User: The target is a STAS domain-containing protein from Planctomycetota, and the sequence may be just one domain of it. The binder is an 87-residue minibinder.
Target sequence: MSAGEFKPRYLMLNEQGEVTVATLRISLLSEDINLEQFGHELFALVEQAGCRKLVVNLKEVQMVTSAGLGKMIALHRKMHRHDGVVAFCHVQPAVEEVLRTSRLITYLTVRPDIAGAVAALQS
Starting binder sequence: SERRERILERFRELLDELPGLDPEQQQRMLDRARERLERIAAESGDDASPEDVNAELMDVVFDAYPEDDEGLLEEGHRLFLRVMAGQ

The two are predicted to dock like this:
């Protein structure tokens, strides 16, 4: 009997070469139960599946709370701990405003689209 | 420069509010902040953008905490915004 495959609930995964593109299937990045499961799925990519180049596609994310920012910071730092890198893309205007006012827009790697994010991780 | 010293004075105030730091850790973080600001000044002059300054100083703060302690990272970030960005 074969082992089950990793089937994330809140991520849609695509591979582009050595880059994993994770599209978030969540509209609000907050402190609720979806954020806990989302965090677990993202961290499993790094710790269990060995992902080292990650693009997080925020196309469906409409808003982020301070807890959601904490997860983005944690993911960024966890990737660096494992000698990896992460970029975020397709940031909607409301989320972009939060990243700017929270001073994270320059600390994180943010690009307009998947292609730009992939390119940022391959240099 | 007077700008760098004002920024470092604000950073010292931040260090006093950050959780879980002893005085030796605080001094090491202040030393690292000074080094990063001096490096920015050498590369870009004393008029380095606030965004670049904030990114470097936030990195010093986040490095003080475990990368998987989302609560401490969130709190460190919140305190940074309040003290360093006037929020």
């Amino acid at each position: 009997m074969s082992a089950g495959e990793f089937k994330p609930r809140y991520l849609m995964l695509n591979e582009q070469g050595e880059v994993t593109v994770a599209t978030l299937r969540i509209s609000l990045l907050s402190e609720d139960i979806n954020l806990e499961q989302f965090g677990h799925e993202l961290f499993a990519l790094v710790e269990q599946a060995g992902c080292r180049k990650l693009v997080v596609n925020l196309k469906e994310v409409q808003m982020v709370t301070s807890a959601g920012l904490g997860k983005m910071i944690a993911l960024h730092r966890k990737m660096h701990r494992h000698d990896g890198v992460v970029a975020f893309c397709h940031v909607q205007p409301a989320v972009e405003e939060v990243l700017r006012t929270s001073r994270l827009i320059t600390y994180l790697t943010v690009r307009p689209d998947i292609a730009g994010a992939v390119a940022a991780l391959q240099s | 420069s007077e700008r760098r010293e004002r920024i470092l004075e604000r950073f010292r105030e931040l260090l006093d509010e950050l959780p879980g730091l002893d005085p030796e850790q605080q001094q090491r973080m202040l030393d690292r902040a000074r080094e990063r600001l001096e490096r920015i000044a050498a590369e870009s002059g004393d008029d380095a953008s606030p965004e670049d300054v904030n990114a470097e100083l936030m990195d010093v703060v986040f490095d003080a905490y475990p990368e998987d302690d989302e609560g401490l990272l969130e709190e460190g970030h919140r305190l940074f915004l309040r003290v360093m960005a006037g929020q």
Which part of the target does the binder sit on?

Model: It covers a helical face running from S66 to R81, plus T101 and S102 and the loop from R103 to Y107. This surface mixes nonpolar residues (I73, A74, L104) with positive ones (K71, R77, K78, R81, R103). The binder meets it mainly through its helices 3 and 4 and the loop between them. Every pose and every verdict here is computed by structure prediction; nobody has measured any of it.

User: Start with D63P + Q87N. What happens?

Model: D63, on binder helix 3, forms a salt bridge with the target's R77, while Q87, in the tail, has no steady contact. The mutant is a poorer predicted binder, so the starting design remains the running best. P63 only grazes R77, N87 brushes T101 and R103, and the binder's D59 loses its own salt bridge with R77. M58 gains packing on Y107. Losing both charge pairs with R77 may explain the drop.

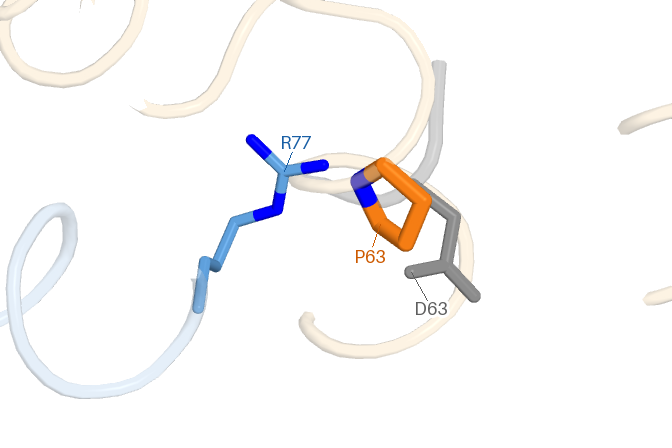
D63P beside the target's R77, with the old side chain in gray, the new one in orange and the target in blue. In every panel, a dashed line is a polar contact in that particular model; the description keeps to bonds found in a majority of the models.

User: Next, F62N + E67Q?

Model: F62, on helix 3, packs on the target's I73, R77 and Y107. E67, in the loop after it, packs on R77, K78 and R81 and forms a salt bridge with R81. Predicted binding is greatly reduced, and the running best stays put. The model finds no dependable placement for this mutant, so there are no new contacts to read. N62 gives up an aromatic ring and Q67 a negative charge; either loss could matter.

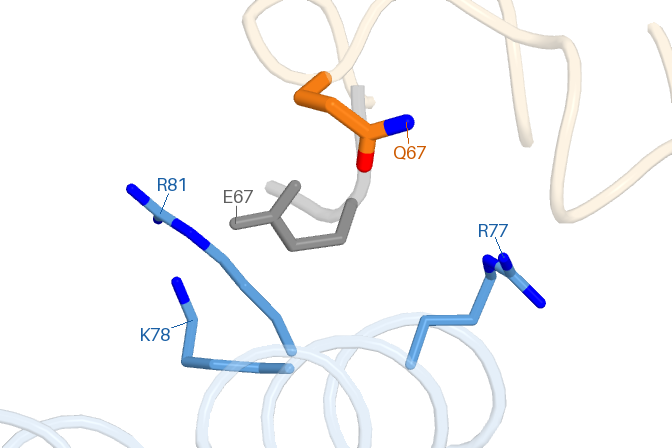
E67Q laid onto the earlier design's pose, near the target's R77, K78 and R81.

User: What about D63E + Q87L, which keeps the acid at 63?

Model: D63 still has its salt bridge with R77 in the running best, and Q87 still touches nothing steadily. Predicted binding is essentially unchanged, so the mutant isn't carried forward. E63 merely skims R77 and L87 skims R103, but the binder's N54 now packs on R103 and E67 adds a salt bridge with K78. That extra charge pair may offset the weaker contact at 63.

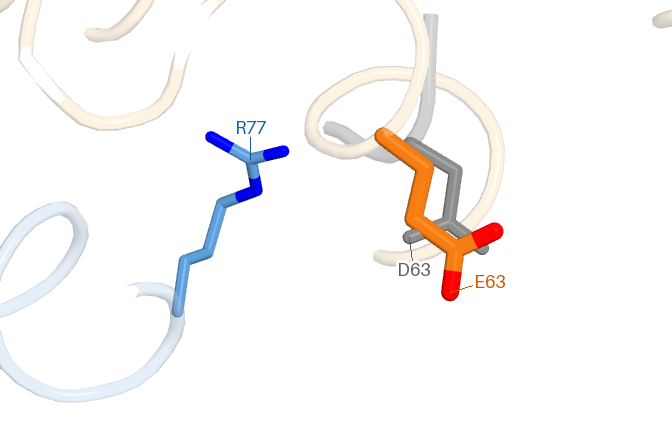
D63E beside the target's R77.

User: And D59A + E67R?

Model: D59, on helix 3, has a salt bridge with R77 and packs on Y107; E67 packs on R77, K78 and R81 and pairs with R81. This mutant is predicted to diminish binding severely, and the running best holds. A59 just brushes Y107, while R67 packs on R81 despite their like charges. F62 and Y65 gain backbone H-bonds to R77 and E70 packs on A74, but E74 loses its H-bond to the backbone of A67. Charge repulsion at 67 is a likely factor, though D59A could contribute too.

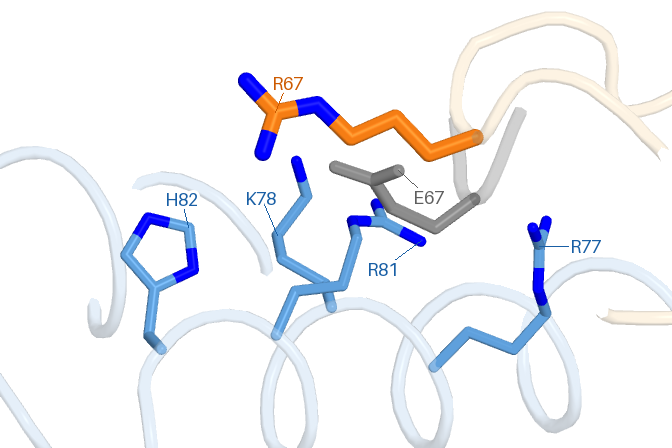
E67R near the target's R77, K78, R81 and H82.

User: Try E74D + L81F.

Model: Both sit on helix 4. E74 packs on S66 and A67, with H-bonds to S66 and to the backbone of A67; L81 packs on S102 and R103. The result is a far poorer predicted binder, and the running best is kept. No trustworthy pose emerges. D74 is a shorter side chain and F81 a bulkier one, so reach or fit may suffer, but the pair can't be separated.

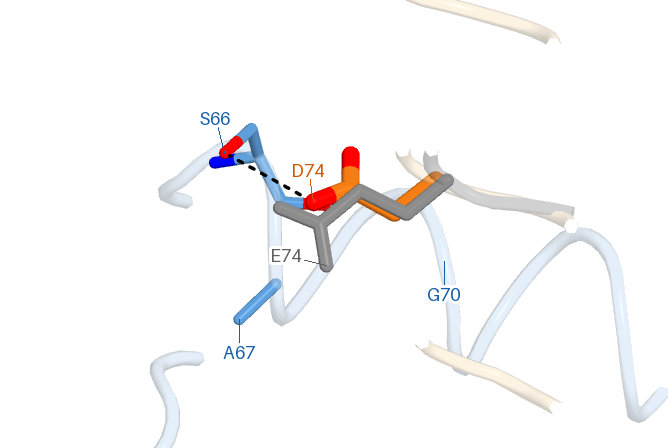
E74D near the target's S66, A67 and G70.

User: Does E51K + E67K do anything useful?

Model: E51, on helix 3, only grazes T106, whereas E67 has its packing and its salt bridge with R81. Predicted binding falls sharply, leaving the running best as it was. K51 now packs on T106 but lies close to R100, another positive residue, and K67 only skims R77 and R81. D59 gains an H-bond to Y107, while E70 loses F43 and E74 loses the backbone of A67. Two added positive charges on a positive surface are the probable problem.

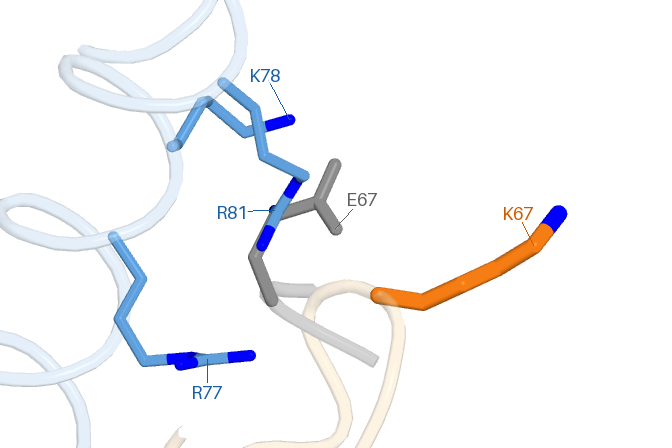
E67K near the target's R77, K78 and R81.

User: How about larger side chains, with M58W + H77F?

Model: M58, on helix 3, packs on R103 and L104. H77, on helix 4, packs on I73, S102 and L104 and H-bonds to the backbone of S102. Again the mutant is predicted to bind much less well, and it is set aside. The model can't place it with any assurance. F77 can't make the side-chain H-bond that H77 makes, which may hurt, but the bulk of W58 might be equally to blame.

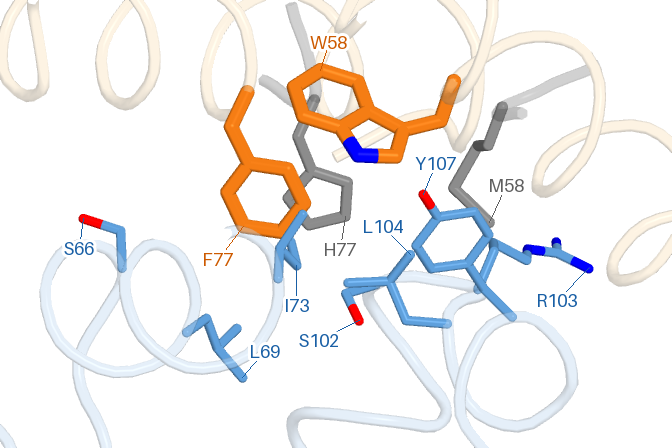
M58W and H77F near the target's S66, L69, I73, S102, R103, L104 and Y107.

User: Then E51S + E70W?

Model: E51 barely reaches T106. E70, at the start of helix 4, packs on F43 and K71 and forms a salt bridge with K71. Predicted binding is about level with the running best, which stays. S51 still only grazes T106; W70 packs on K71 and A74, giving up F43 and the salt bridge. Packing by the large ring, or a new salt bridge from E67 to K78, may compensate.

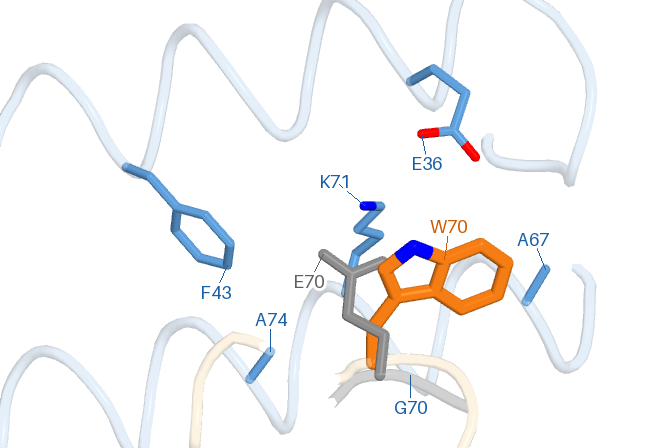
E70W near the target's E36, F43, A67, G70, K71 and A74.

User: Could F62 be swapped for another nonpolar residue, as in E51L + F62M?

Model: F62 packs on I73, R77 and Y107, and E51 just brushes T106. Predicted binding is much reduced, so the running best survives. Oddly, M62 keeps all three contacts and adds a backbone H-bond to R77, as does Y65; L51 packs on T106 with a backbone H-bond there. M58 also gains Y107 and E67 gains K78. Against that, D59 loses its salt bridge with R77 and E74 its H-bond to the backbone of A67. The contacts don't settle it, though the lost aromatic ring is a candidate.

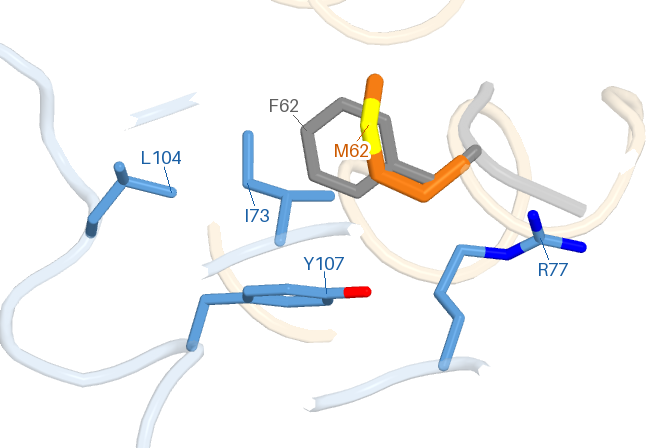
F62M near the target's I73, R77, L104 and Y107.

User: F62E + L81Q?

Model: Here F62's packing on I73, R77 and Y107 and L81's on S102 and R103 are both at stake. It is a far poorer predicted binder, and the running best doesn't change. No reliable pose comes out. Both mutations put polar groups where nonpolar ones had packed, a plausible cause that can't be pinned on either.

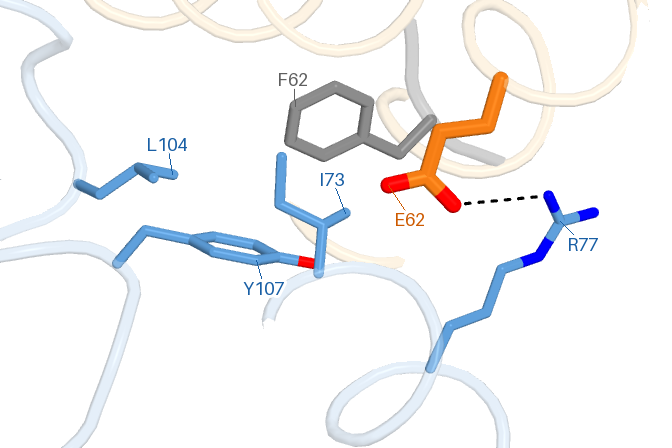
F62E near the target's I73, R77, L104 and Y107.

User: What if F62E comes with H77V instead?

Model: H77 brings its packing on I73, S102 and L104 and its H-bond to the backbone of S102; F62 has the contacts just described. Predicted binding drops heavily once more, and the running best stands. This time there is a pose, but it is shifted. E62 keeps F62's three contacts, with H-bonds to Y107 and, through its backbone, to R77. V77 packs on G70 and I73. P50 and E51 move onto R103, where E51 forms a salt bridge, while M58 loses R103 and D59 loses both R77 and Y107. V77 can't replace the histidine's side-chain H-bond, which may be part of the cost.

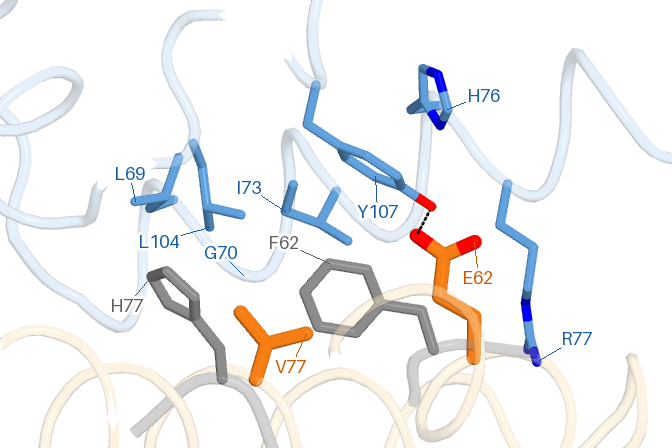
F62E and H77V near the target's L69, G70, I73, H76, R77, L104 and Y107.

User: And M58Y + L81N?

Model: M58 packs on R103 and L104, L81 on S102 and R103. The mutant is a poorer predicted binder, and the running best remains. Yet both new side chains H-bond to the backbone of S102; Y58 packs on R103, L104 and Y107, and N81 on R103. E51 packs on T106, and D59 trades packing on Y107 for an H-bond. The contacts alone don't explain the loss; swapping nonpolar side chains for more polar ones may carry a cost.

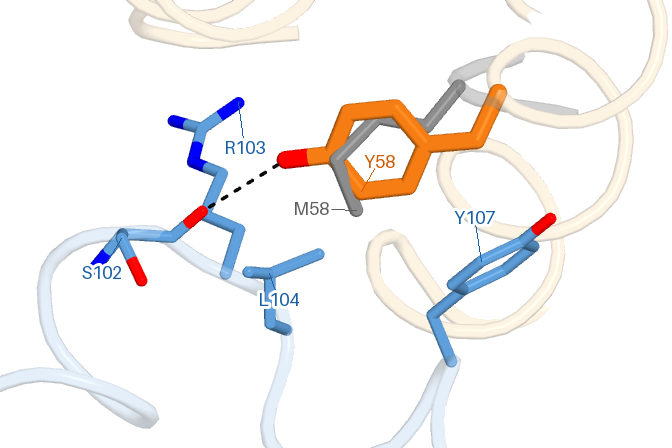
M58Y near the target's S102, R103, L104 and Y107.

User: D59Y + H77M?

Model: D59 has its salt bridge with R77 and packing on Y107; H77 has its packing and its H-bond to the backbone of S102. Binding is predicted to diminish drastically, so nothing is carried forward. The model offers no pose worth trusting. Y59 lacks the negative charge and M77 the H-bonding ring, and either could be responsible.

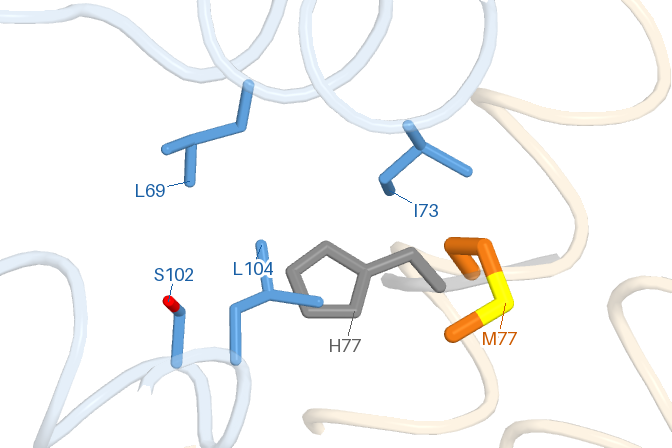
H77M laid onto the earlier design's pose, near the target's L69, I73, S102 and L104.

User: Now N54D + E74Q.

Model: N54, on helix 3, only grazes R103, while E74 holds S66 and A67 by packing and H-bonds. Predicted binding is improved, and this mutant becomes the running best. D54 forms a salt bridge with R103. Q74 keeps its H-bond to S66 and its packing there but lets go of A67. The new pairing of opposite charges is the likeliest gain, though the two mutations weren't tested apart.

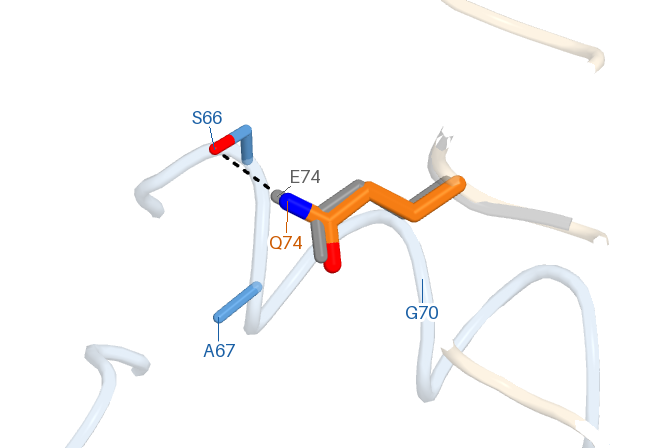
E74Q near the target's S66, A67 and G70.

User: On top of that, A55V + E70S?

Model: A55, on helix 3, packs on T106 and Y107; E70 packs on F43 and K71 and has its salt bridge with K71. This is a better predicted binder again, and it takes over as the running best. V55 touches the same two residues, and S70 packs on G70 and K71 with an H-bond to K71. M58 gains Y107 and Q74 regains A67, while D59 stops packing on Y107. The larger nonpolar side chain at 55 may help, but credit belongs to the pair.

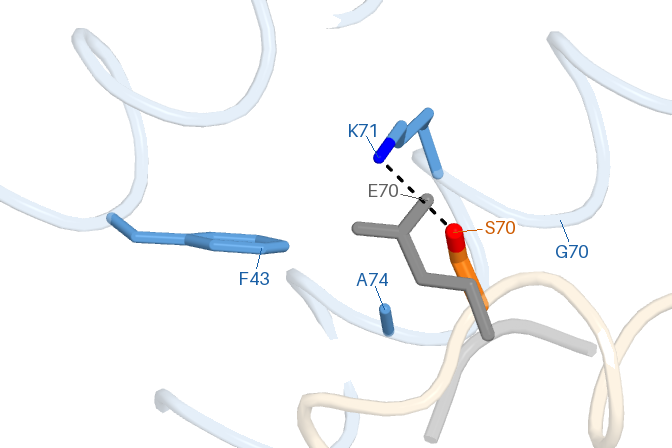
E70S near the target's F43, G70, K71 and A74.

User: F62Q + Q74S?

Model: F62 still packs on I73, R77 and Y107, and Q74 packs on S66 and A67. Predicted binding is reduced by a wide margin, and the running best is retained. There is no pose to rely on. Q62 is polar and lacks the ring, and S74 is much shorter, so lost packing is a fair guess.

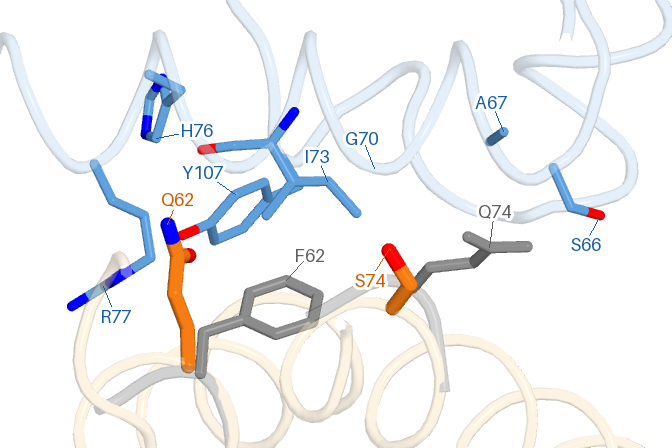
F62Q and Q74S laid onto the earlier design's pose, near the target's S66, A67, G70, I73, H76, R77 and Y107.

User: How does R32E + E67D fare?

Model: R32, on helix 2, has no steady contact with the target; E67 has its packing on R77, K78 and R81 and its salt bridge with R81. Predicted binding is unchanged, and the running best isn't replaced. E32 touches nothing steadily either. D67 keeps all the packing and pairs with both K78 and R81, and D59 gains an H-bond to Y107. Retaining the negative charge at 67 probably explains the tolerance.

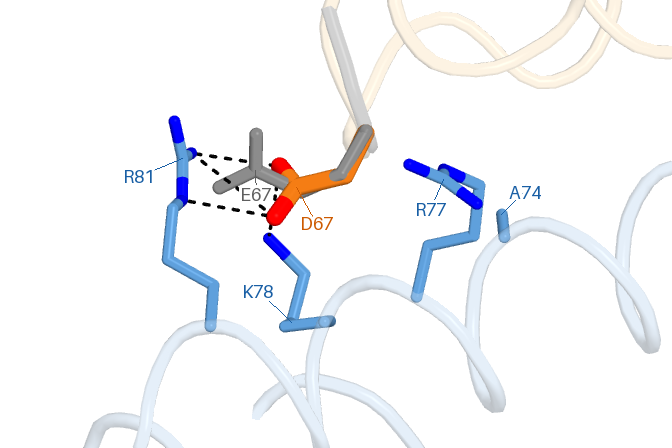
E67D near the target's A74, R77, K78 and R81.

User: And E51W + A85E?

Model: E51 now packs on T106, and A85, late in helix 4, grazes R103. The mutant is a poorer predicted binder, so the running best stays. W51 packs on R103 as well as T106, and E85 still only skims R103. Meanwhile Q87 loses its H-bond to the backbone of T101, which may contribute, but the contacts give no clear reason.

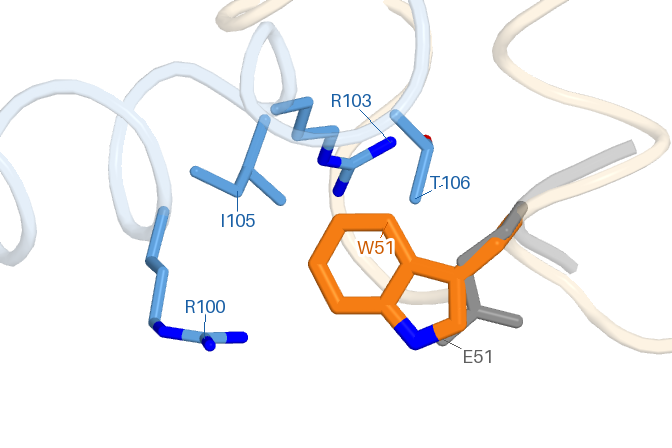
E51W near the target's R100, R103, I105 and T106.

User: So which design is the overall best?

Model: It is the starting design plus N54D, E74Q, A55V and E70S, and it is a far better predicted binder than the start, with a confidently modelled interface.
Final binder sequence: SERRERILERFRELLDELPGLDPEQQQRMLDRARERLERIAAESGDDASPEDVDVELMDVVFDAYPEDDSGLLQEGHRLFLRVMAGQ

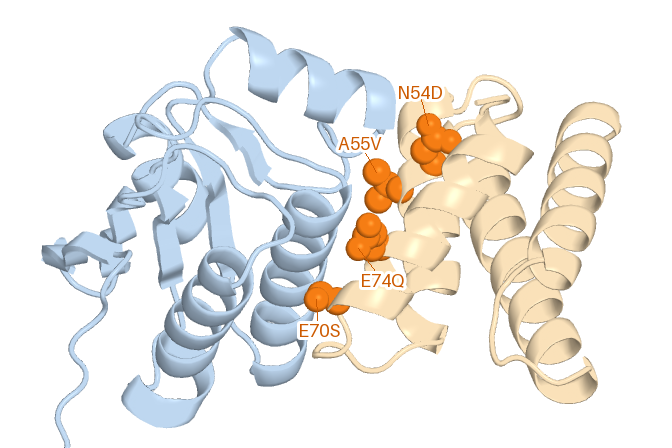
The whole final complex, with the target pale blue, the binder pale orange and the side chains that differ from the start shown as orange spheres.

User: What does this target want from a binder?

Model: The predictions favor an aromatic residue at 62, against I73, R77 and Y107: N, M, E and Q all came in much poorer pairs. They favor H77, whose side chain both packs and H-bonds to the backbone of S102; F, V and M all fared badly, again with partners. M58 and L81 look best left nonpolar and moderate in size.

Around the positive residues, negative charge is favored: D54 facing R103, D59 facing R77, and E or D at 67 facing R81. Positive charge at 67 is best avoided. At 63, E is tolerated, while P came in a poorer pair. V55 suits T106 and Y107, at least alongside S70, and position 70 also tolerates W. At 74, Q is favored over the shorter D or S, though both of those had disruptive partners. Position 51 gained nothing from K, L or W. All of this is computed guidance, and most of it comes from paired mutations, so single changes would be the natural next test.